Fitting a nanobody to ribosomal protein uS5

A surface that mixes exposed hydrophobic groups with charged ones poses a chemical problem: a binder must cover the former without burying the latter unpaired. This site on small ribosomal subunit protein uS5 from Nitrososphaerota was such a surface, with valines, methionine and phenylalanine lying among arginines, lysines and an aspartate. Every structure and outcome described here was predicted by computation rather than measured.

The target, possibly a single domain of the protein: MPDLKSEVVDVGIIQKMTANGQSTRFKAMVAVGDKNGWLGIGKGKSKQMRIAIEKATNQAFLNVNPIKLGCGSWECRCDEKHSVPFKVNGKGGSVRIEIIPAPRGLGLVAGGKIKRLLELAGLKDAWTTAKGSTNTMNSTSQAVLDCLKHTFSQG

The starting nanobody: QVQLQESGGGSVQAGGSLRLSCVASGSIRIILLMDWYRQAPGKQRELVAGIDFRGGITYGDFVKGRFTISRDNAKNTVYLQMDSLKPEDTAVYYCAALIRGRDYYIPKYWGHGTQVTVSS

This is the structural model for those sequences.
Amino acid sequence: MPDLKSEVVDVGIIQKMTANGQSTRFKAMVAVGDKNGWLGIGKGKSKQMRIAIEKATNQAFLNVNPIKLGCGSWECRCDEKHSVPFKVNGKGGSVRIEIIPAPRGLGLVAGGKIKRLLELAGLKDAWTTAKGSTNTMNSTSQAVLDCLKHTFSQG
Amino acid sequence: QVQLQESGGGSVQAGGSLRLSCVASGSIRIILLMDWYRQAPGKQRELVAGIDFRGGITYGDFVKGRFTISRDNAKNTVYLQMDSLKPEDTAVYYCAALIRGRDYYIPKYWGHGTQVTVSS
């Protein structure tokens, strides 16, 4: 069984006017990963922040996905699972992300939100490009997961 | 990078009072949530009280009005006033906080705990 660790990735507030007055709810996004080829992402909402995080965490554990790690860099040509096996593309909403194999030791060349998700999945070295509104964690997380799922497409 | 330090624990007789404090220090932009938990030997850790950054307060069912949580945002400190203490309140009390620093992710921090002992 993978040793999955959870991390809160985003917390926000939802305020709506209802028939009974103003309603305040919290939203949370949690990512889970083992830093060795598994990543899950979940969301939750509640009037209590603690419960929103709990719901997001439970959802994340239910939505873990395997990722095929490998070495796709011609320059490296090692047997280690430090990068992606080949270039992958993914999308979420208007966000488009590309993850490109990189040699051992380069590190993750990515924006902070994308970088943390990739770290949790177990990627150590990669180039990334991103287009669209990467501030939105929902679309960004979908695009990252889509990329990582495609690591099995070329099998 | 962030540390939580509890204080104010100790021994009291049933019916007595204690005031716990938890101070957060380090790289803090905002404390999103600050909670008190307790754990008695052989039992699971349970929520005592919590306060979020908007002032929303939650109490565990067993509190029944005996405890009051409050905060001092200027000092990054949360207090738990415990009145009408019972022997069953004997436990290690832990401070926990969800704190946004300069990083994009939001780590949860735990203190080391403070012992509260209530004798009959």
């Amino acid at each position: 069984m993978p040793d999955l660790k959870s991390e809160v990735v985003d917390v926000g507030i939802i305020q709506k006017m209802t028939a009974n007055g103003q309603s305040t709810r919290f939203k949370a996004m949690v990512a889970v990963g083992d830093k060795n080829g598994w990543l899950g992402i979940g969301k939750g909402k509640s009037k209590q922040m603690r419960i929103a995080i709990e719901k997001a965490t439970n959802q994340a554990f239910l939505n873990v996905n395997p990722i095929k790690l490998g070495c796709g860099s011609w320059e490296c040509r090692c047997d280690e699972k430090h990068s992606v096996p080949f270039k992958v593309n993914g999308k979420g909403g208007s966000v488009r992300i590309e993850i490109i194999p990189a040699p051992r030791g380069l590190g993750l060349v990515a924006g902070g939100k994308i970088k943390r998700l990739l770290e949790l999945a177990g990627l150590k070295d990669a180039w990334t490009t991103a287009k669209g509104s990467t501030n939105t964690m929902n679309s960004t997380s979908q695009a990252v997961l889509d990329c990582l799922k495609h690591t099995f497409s070329q099998g | 990078q962030v540390q939580l330090q509890e204080s104010g624990g100790g021994s009291v007789q049933a019916g007595g009072s204690l005031r716990l404090s938890c101070v957060a220090s380090g790289s803090i932009r905002i404390i999103l949530l600050m909670d008190w938990y307790r754990q008695a030997p052989g039992k699971q850790r349970e929520l005592v009280a919590g306060i979020d950054f908007r002032g929303g307060i939650t109490y565990g069912d067993f509190v029944k009005g005996r405890f009051t949580i409050s905060r001092d945002n200027a000092k990054n400190t949360v207090y738990l006033q415990m009145d009408s203490l019972k022997p069953e309140d004997t436990a290690v009390y832990y401070c926990a906080a969800l704190i946004r620093g300069r990083d994009y992710y939001i780590p949860k921090y735990w203190g080391h705990g403070t012992q509260v002992t209530v004798s009959s």

Residues are numbered sequentially along each chain, without an antibody numbering scheme. All mutations were in the binder, and each variant was built from and compared with the incumbent, the best design so far.

The first variant combined L33Y, T58S and Y104R. Binder L33 in CDR1 had rested against target M49 and R50, T58 in CDR2 had grazed target Q48 and R50, and Y104 in CDR3 had covered target G112 and K113. The combination was predicted to be strongly deleterious, and no reliable binding arrangement emerged. Arginine beside target K113 may have been repelled, or tyrosine crowded at 33.

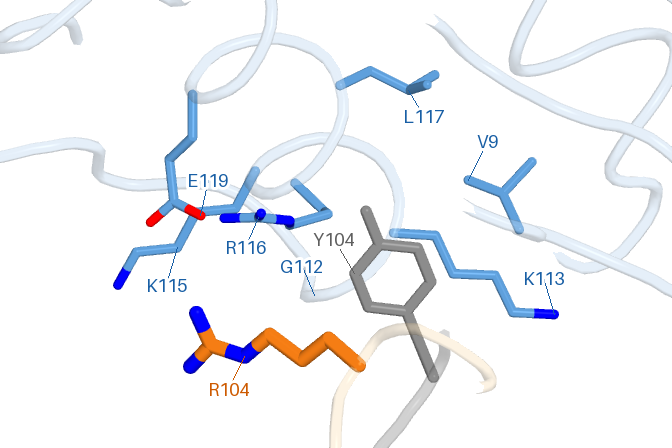
Y104R near target G112, K113 and R116, with the old side chain gray, the new one orange and target residues blue. Here and below, any dashes link polar atoms that lie close in one sampled model; the text counts only contacts that most of the models share.

R54T shortened a CDR2 arginine that had touched target T24 and F26. The modelled interface improved, and this variant became the incumbent. Threonine retained only the F26 contact, so the contacts did not explain the gain. Shedding positive charge at a rather basic site may have helped.

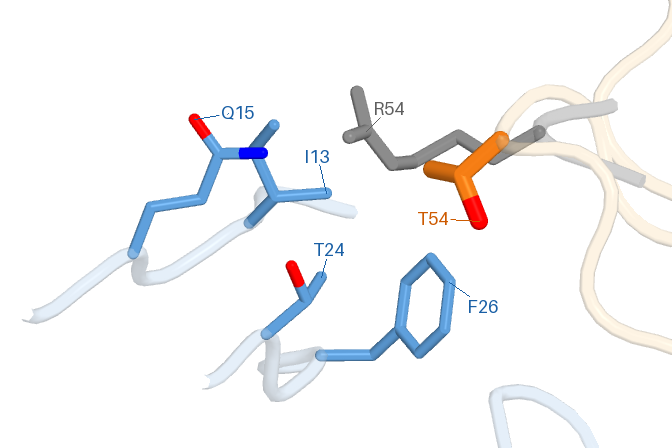
R54T beside target I13, Q15, T24 and F26.

Next came G56N, Y104D and P107F. Of the old residues, only Y104 had touched the target consistently, at G112 and K113. The trio was predicted to be beneficial and was carried forward. Binder N56 hydrogen-bonded to the backbone of target K47, D104 formed a salt bridge with target K113, and F107 leaned on target R116. Any of these could have contributed, as could shifts in other contacts.

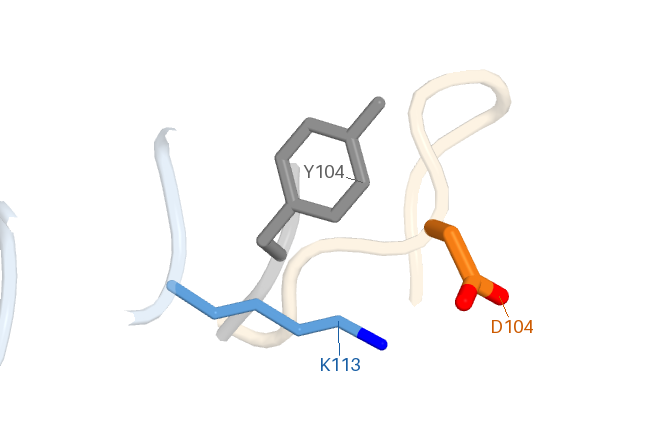
Y104D beside target K113, with the old binder laid onto the new pose.

G50K, T54Q and Y105L replaced a glycine that grazed target R50, a threonine on target F26 and a tyrosine over target G112 and K113. The modelled interface deteriorated sharply, leaving the binder's placement uncertain. A lysine next to the target's arginine was one plausible cause, adding both bulk and like charge.

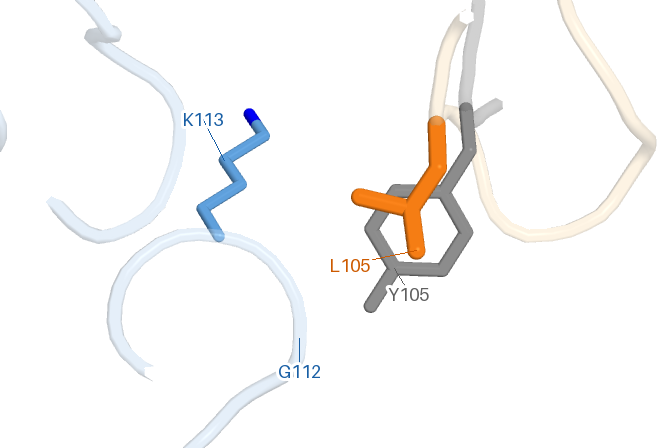
Y105L beside target G112 and K113.

I106M altered a CDR3 isoleucine that lay against target D10 and V11 and hydrogen-bonded through its backbone to target R116. This single mutation was predicted to be very harmful. Methionine kept those contacts, and the loss of binder L32's contact with target V11 hardly explained so large an effect. Perhaps isoleucine's beta-branching had helped hold the loop's shape.

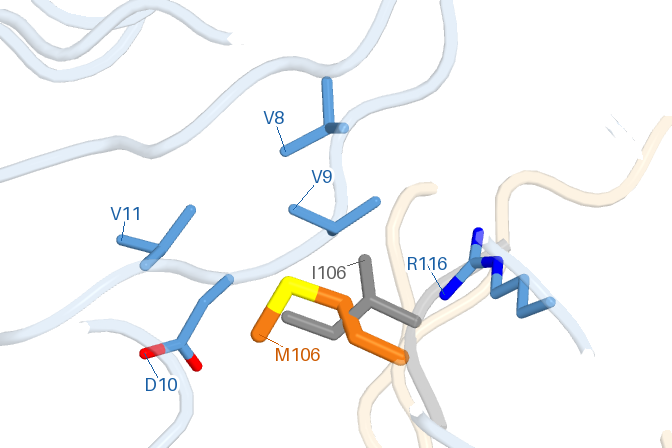
I106M among target V8, D10, V11 and R116.

I106S put a small polar residue in place of the same isoleucine on target D10 and V11. It was predicted to be severely deleterious, with no dependable complex. Serine probably offered too little hydrophobic surface and, like methionine, lacked branching.

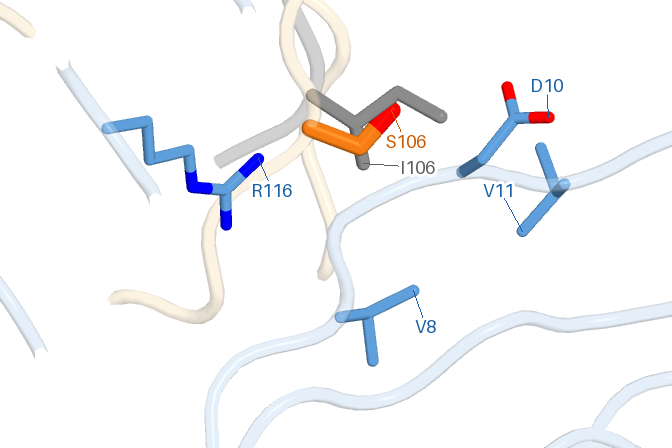
I106S among target V8, D10, V11 and R116.

L32V, L98Y and I106A changed residues that touched, respectively, target V11 and M49, target V8, and target D10 and V11. The modelled interface deteriorated greatly. Binder V32 additionally reached target F26, and Y98 reached target V11 and I53, but A106 only brushed the target strand. Contacts gained elsewhere apparently could not make up for shrinking 106, although the mutations were not separated.

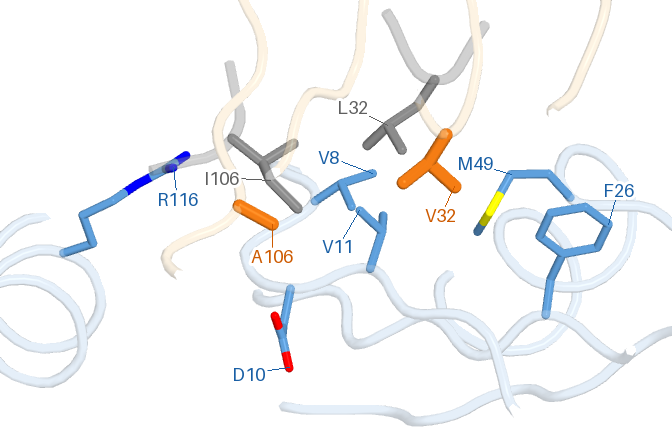
I106A and L32V near target D10, V11, F26 and M49.

In L32F, T54Q and F107L, the outgoing leucine had contacted target V11 and M49, the threonine target F26, and the phenylalanine target R116. The set was predicted to be harmful. Binder F32 kept the same partners and Q54 added target T24, while L107 scarcely reached target R116. Losing a flat ring against that arginine may have been the cost.

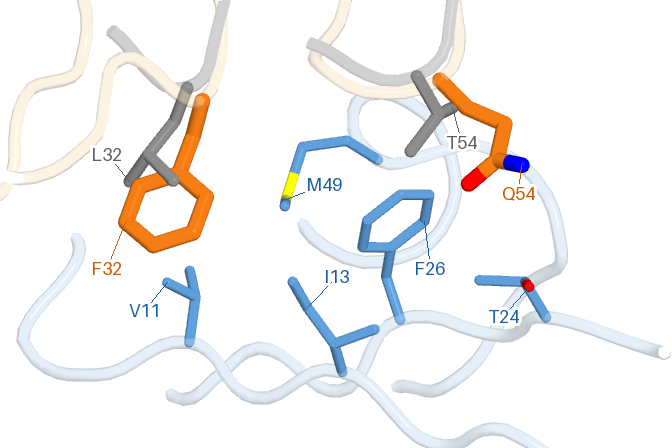
L32F and T54Q near target V11, T24, F26 and M49.

F53I, I57T and I106V followed. Binder F53 had spanned target I13, F26 and M49, I57 had no persistent partner, and I106 lay on target D10 and V11. The modelled interface improved, giving a new incumbent. Binder I53 kept only target F26, T57 remained unengaged, and V106 kept target D10 and the backbone hydrogen bond to R116. Meanwhile binder D52 gained a hydrogen bond to the backbone of target M49, and binder T54 and N56 reached target T24 and Q48. Smaller side chains may have let CDR2 settle more favorably.

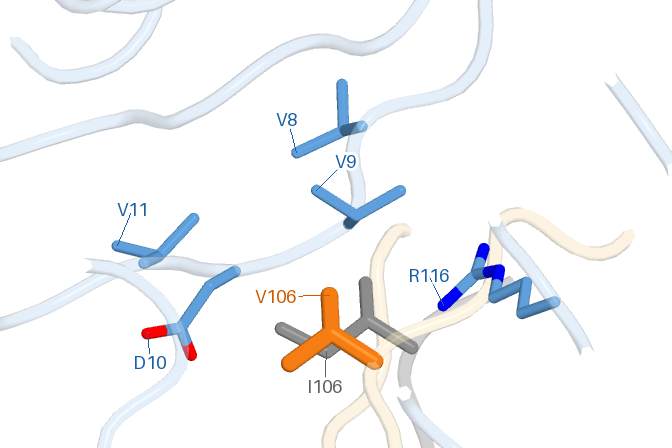
I106V among target V8, D10, V11 and R116.

L33R, Y105P and K108S replaced a leucine on target R50, a tyrosine that covered target G112 and K113 and hydrogen-bonded to the G112 backbone, and an unengaged lysine. They were predicted to be highly deleterious, and the binder could not be placed reliably. Repulsion from target R50 or distortion of CDR3 by proline could have been responsible.

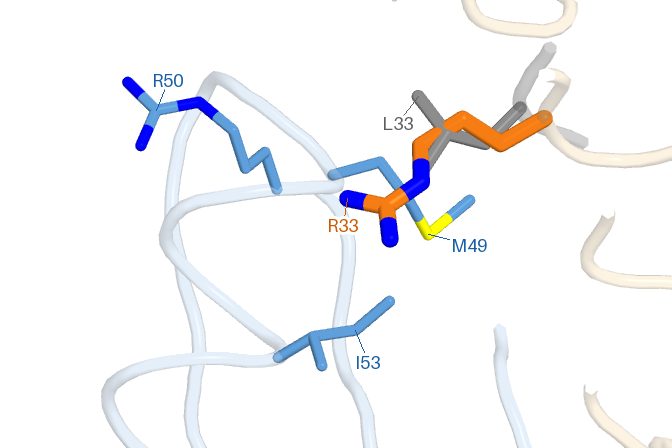
L33R beside target M49, R50 and I53.

T54A, Y105E and K108Q changed that same tyrosine and lysine, along with the threonine on target T24 and F26. The result was predicted to be neutral, so the incumbent stayed. Binder A54 still touched target F26, E105 skimmed target G112, K113 and R116, and Q108 found no steady partner. The old side chains seemed dispensable, unless opposing effects cancelled.

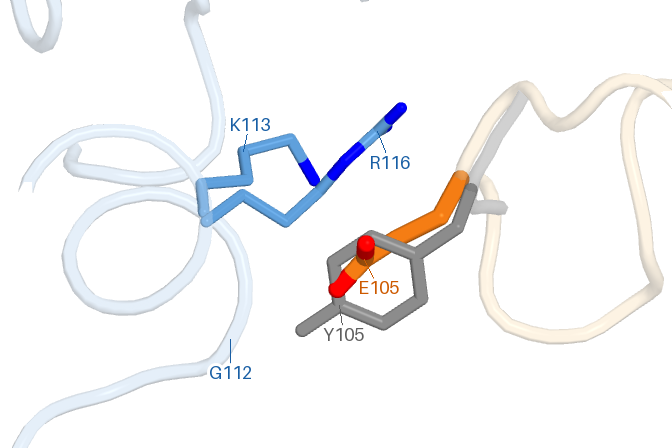
Y105E near target G112, K113 and R116.

D35W, D52N and Y105F were tried together. Binder D35 had formed a salt bridge with target R50, D52 had touched target F26 and hydrogen-bonded to the M49 backbone, and Y105 had covered target G112 and K113. The modelled interface deteriorated drastically, leaving no trustworthy contacts to inspect. Exchanging the salt bridge for a bulky tryptophan was a likely contributor.

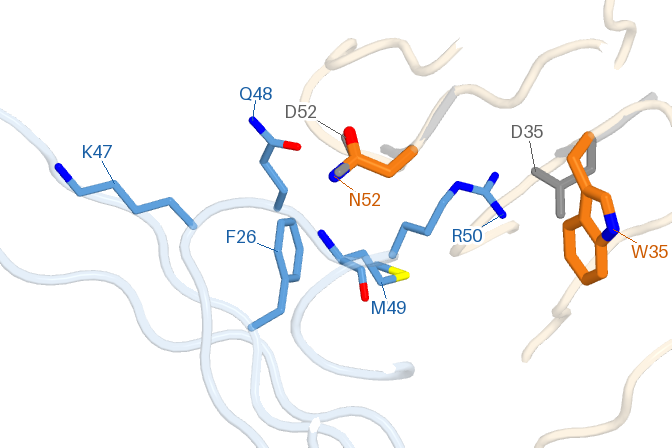
D52N and D35W near target F26, M49 and R50, with the variant laid onto the earlier pose.

L32F, D35S and L98M altered the leucine on target V11 and M49, the aspartate paired with target R50, and the leucine on target V8. This variant was predicted to be very harmful and yielded no convincing complex. With a small residue now at 35, the lost charge became a shared suspect, though it was never tested alone.

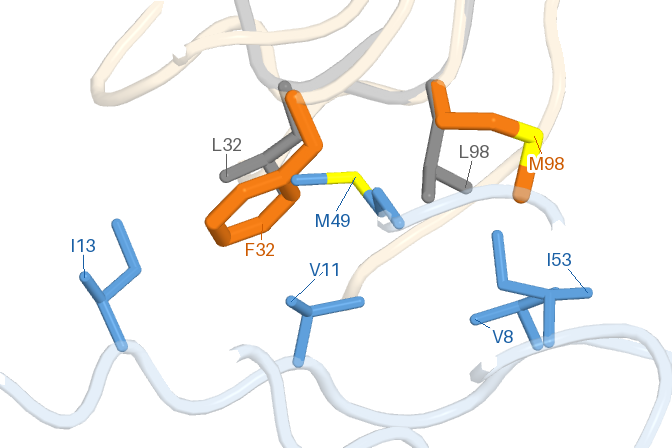
L32F and L98M near target V8, V11 and M49, with the variant laid onto the earlier pose.

D52G, L98W and F107Y replaced the binder's contacts with target F26 and M49, V8, and R116, respectively. They were predicted to be strongly deleterious, and the binding geometry was unresolved. Glycine may have loosened CDR2, or tryptophan may have overfilled the space beside target V8.

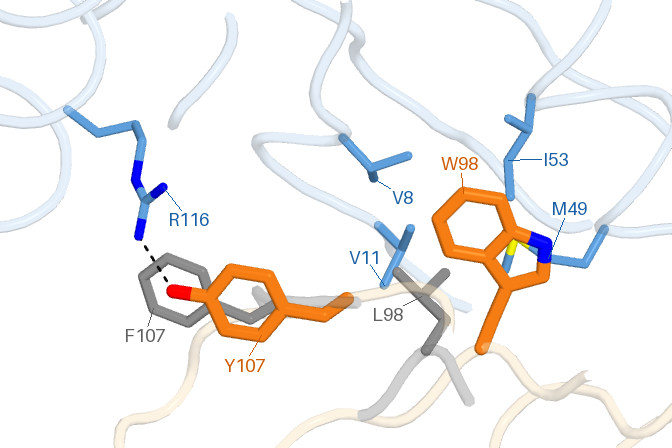
L98W and F107Y near target V8, V11 and R116.

Y105E was then tested alone, removing the ring over target G112 and K113. It was predicted to be harmless but offered no clear gain and was not kept. Glutamate still touched target G112 and formed a salt bridge with target R116, which perhaps offset the lost packing and hydrogen bond.

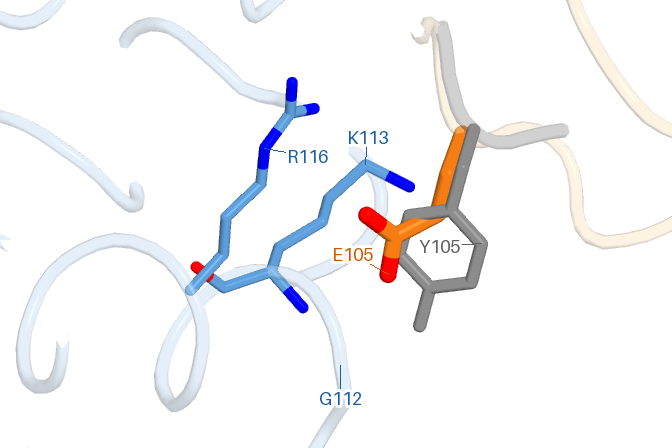
Y105E beside target G112, K113 and R116.

L33T shortened the leucine lying against target R50. The modelled interface deteriorated. Threonine touched target M49 instead, and CDR2 lost its hydrogen bond to the M49 backbone and its contacts with target T24 and Q48. Leucine against the arginine may therefore have helped position the neighboring loop.

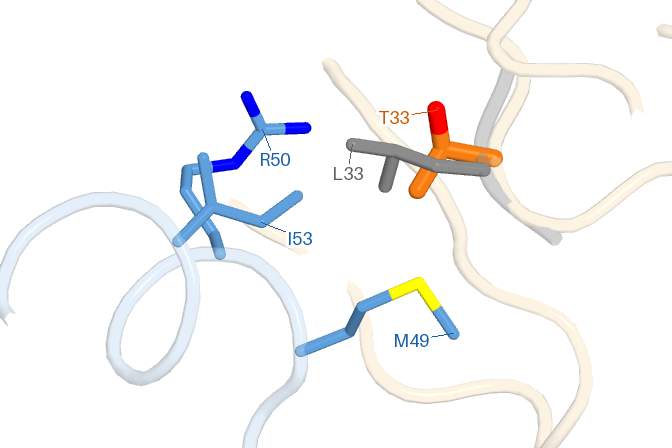
L33T beside target M49, R50 and I53.

L32G, G50Y and L98K changed the leucine on target V11 and M49, the glycine near target R50, and the leucine on target V8. The combination was predicted to be severely harmful, with no credible placement. It plausibly stripped hydrophobic cover from the target's valines while crowding its arginine.

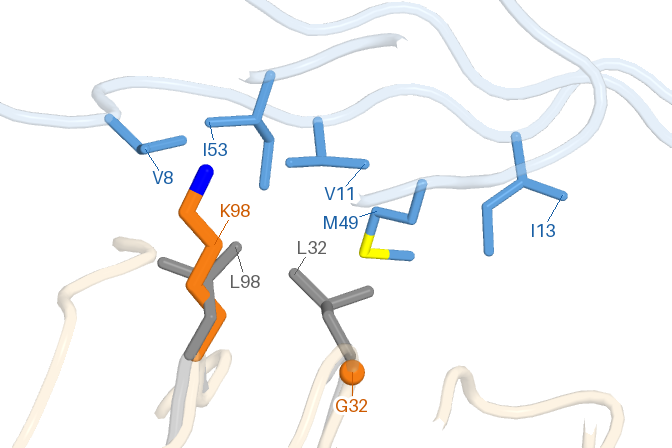
L98K and L32G near target V8, V11 and M49, with the variant laid onto the earlier pose.

The best design overall carried F53I, R54T, G56N, I57T, Y104D, I106V and P107F. Its interface was modelled with confidence and predicted to be far better than the starting one.

Its sequence: QVQLQESGGGSVQAGGSLRLSCVASGSIRIILLMDWYRQAPGKQRELVAGIDITGNTTYGDFVKGRFTISRDNAKNTVYLQMDSLKPEDTAVYYCAALIRGRDDYVFKYWGHGTQVTVSS

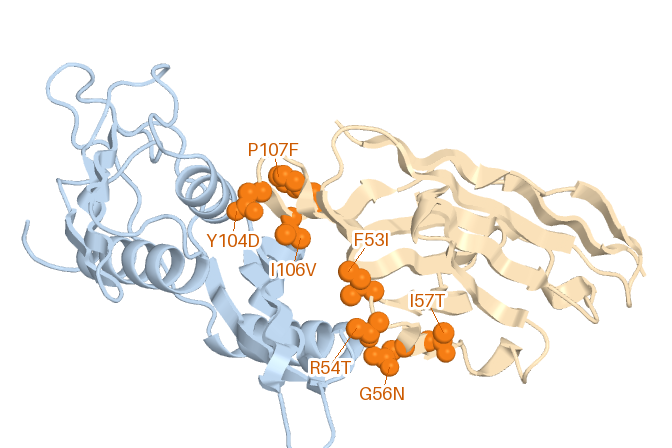
The final complex, with the target pale blue, the binder pale orange and side chains that differ from the start as orange spheres.

The predictions favored hydrophobic cover bordered by complementary charges. Binder leucines 32 and 98 covered target V8, V11 and M49, while binder L33 and framework L47 lay against target R50. Binder D35, R100 and D104 paired with target R50, D10 and K113, respectively. In CDR2, positions 52 to 54 covered target F26, and D52 and N56 hydrogen-bonded to the target backbone.

Single mutations supported leucine over threonine at binder position 33, threonine over arginine at 54, and isoleucine over methionine or serine at 106, where valine also served in combination. Position 105 accepted tyrosine or glutamate. More tentatively, because the evidence came from combined mutations, the predictions favored aspartate at 35, glycine at 50 and phenylalanine at 107, and disfavored new positive charges facing target R50 or K113.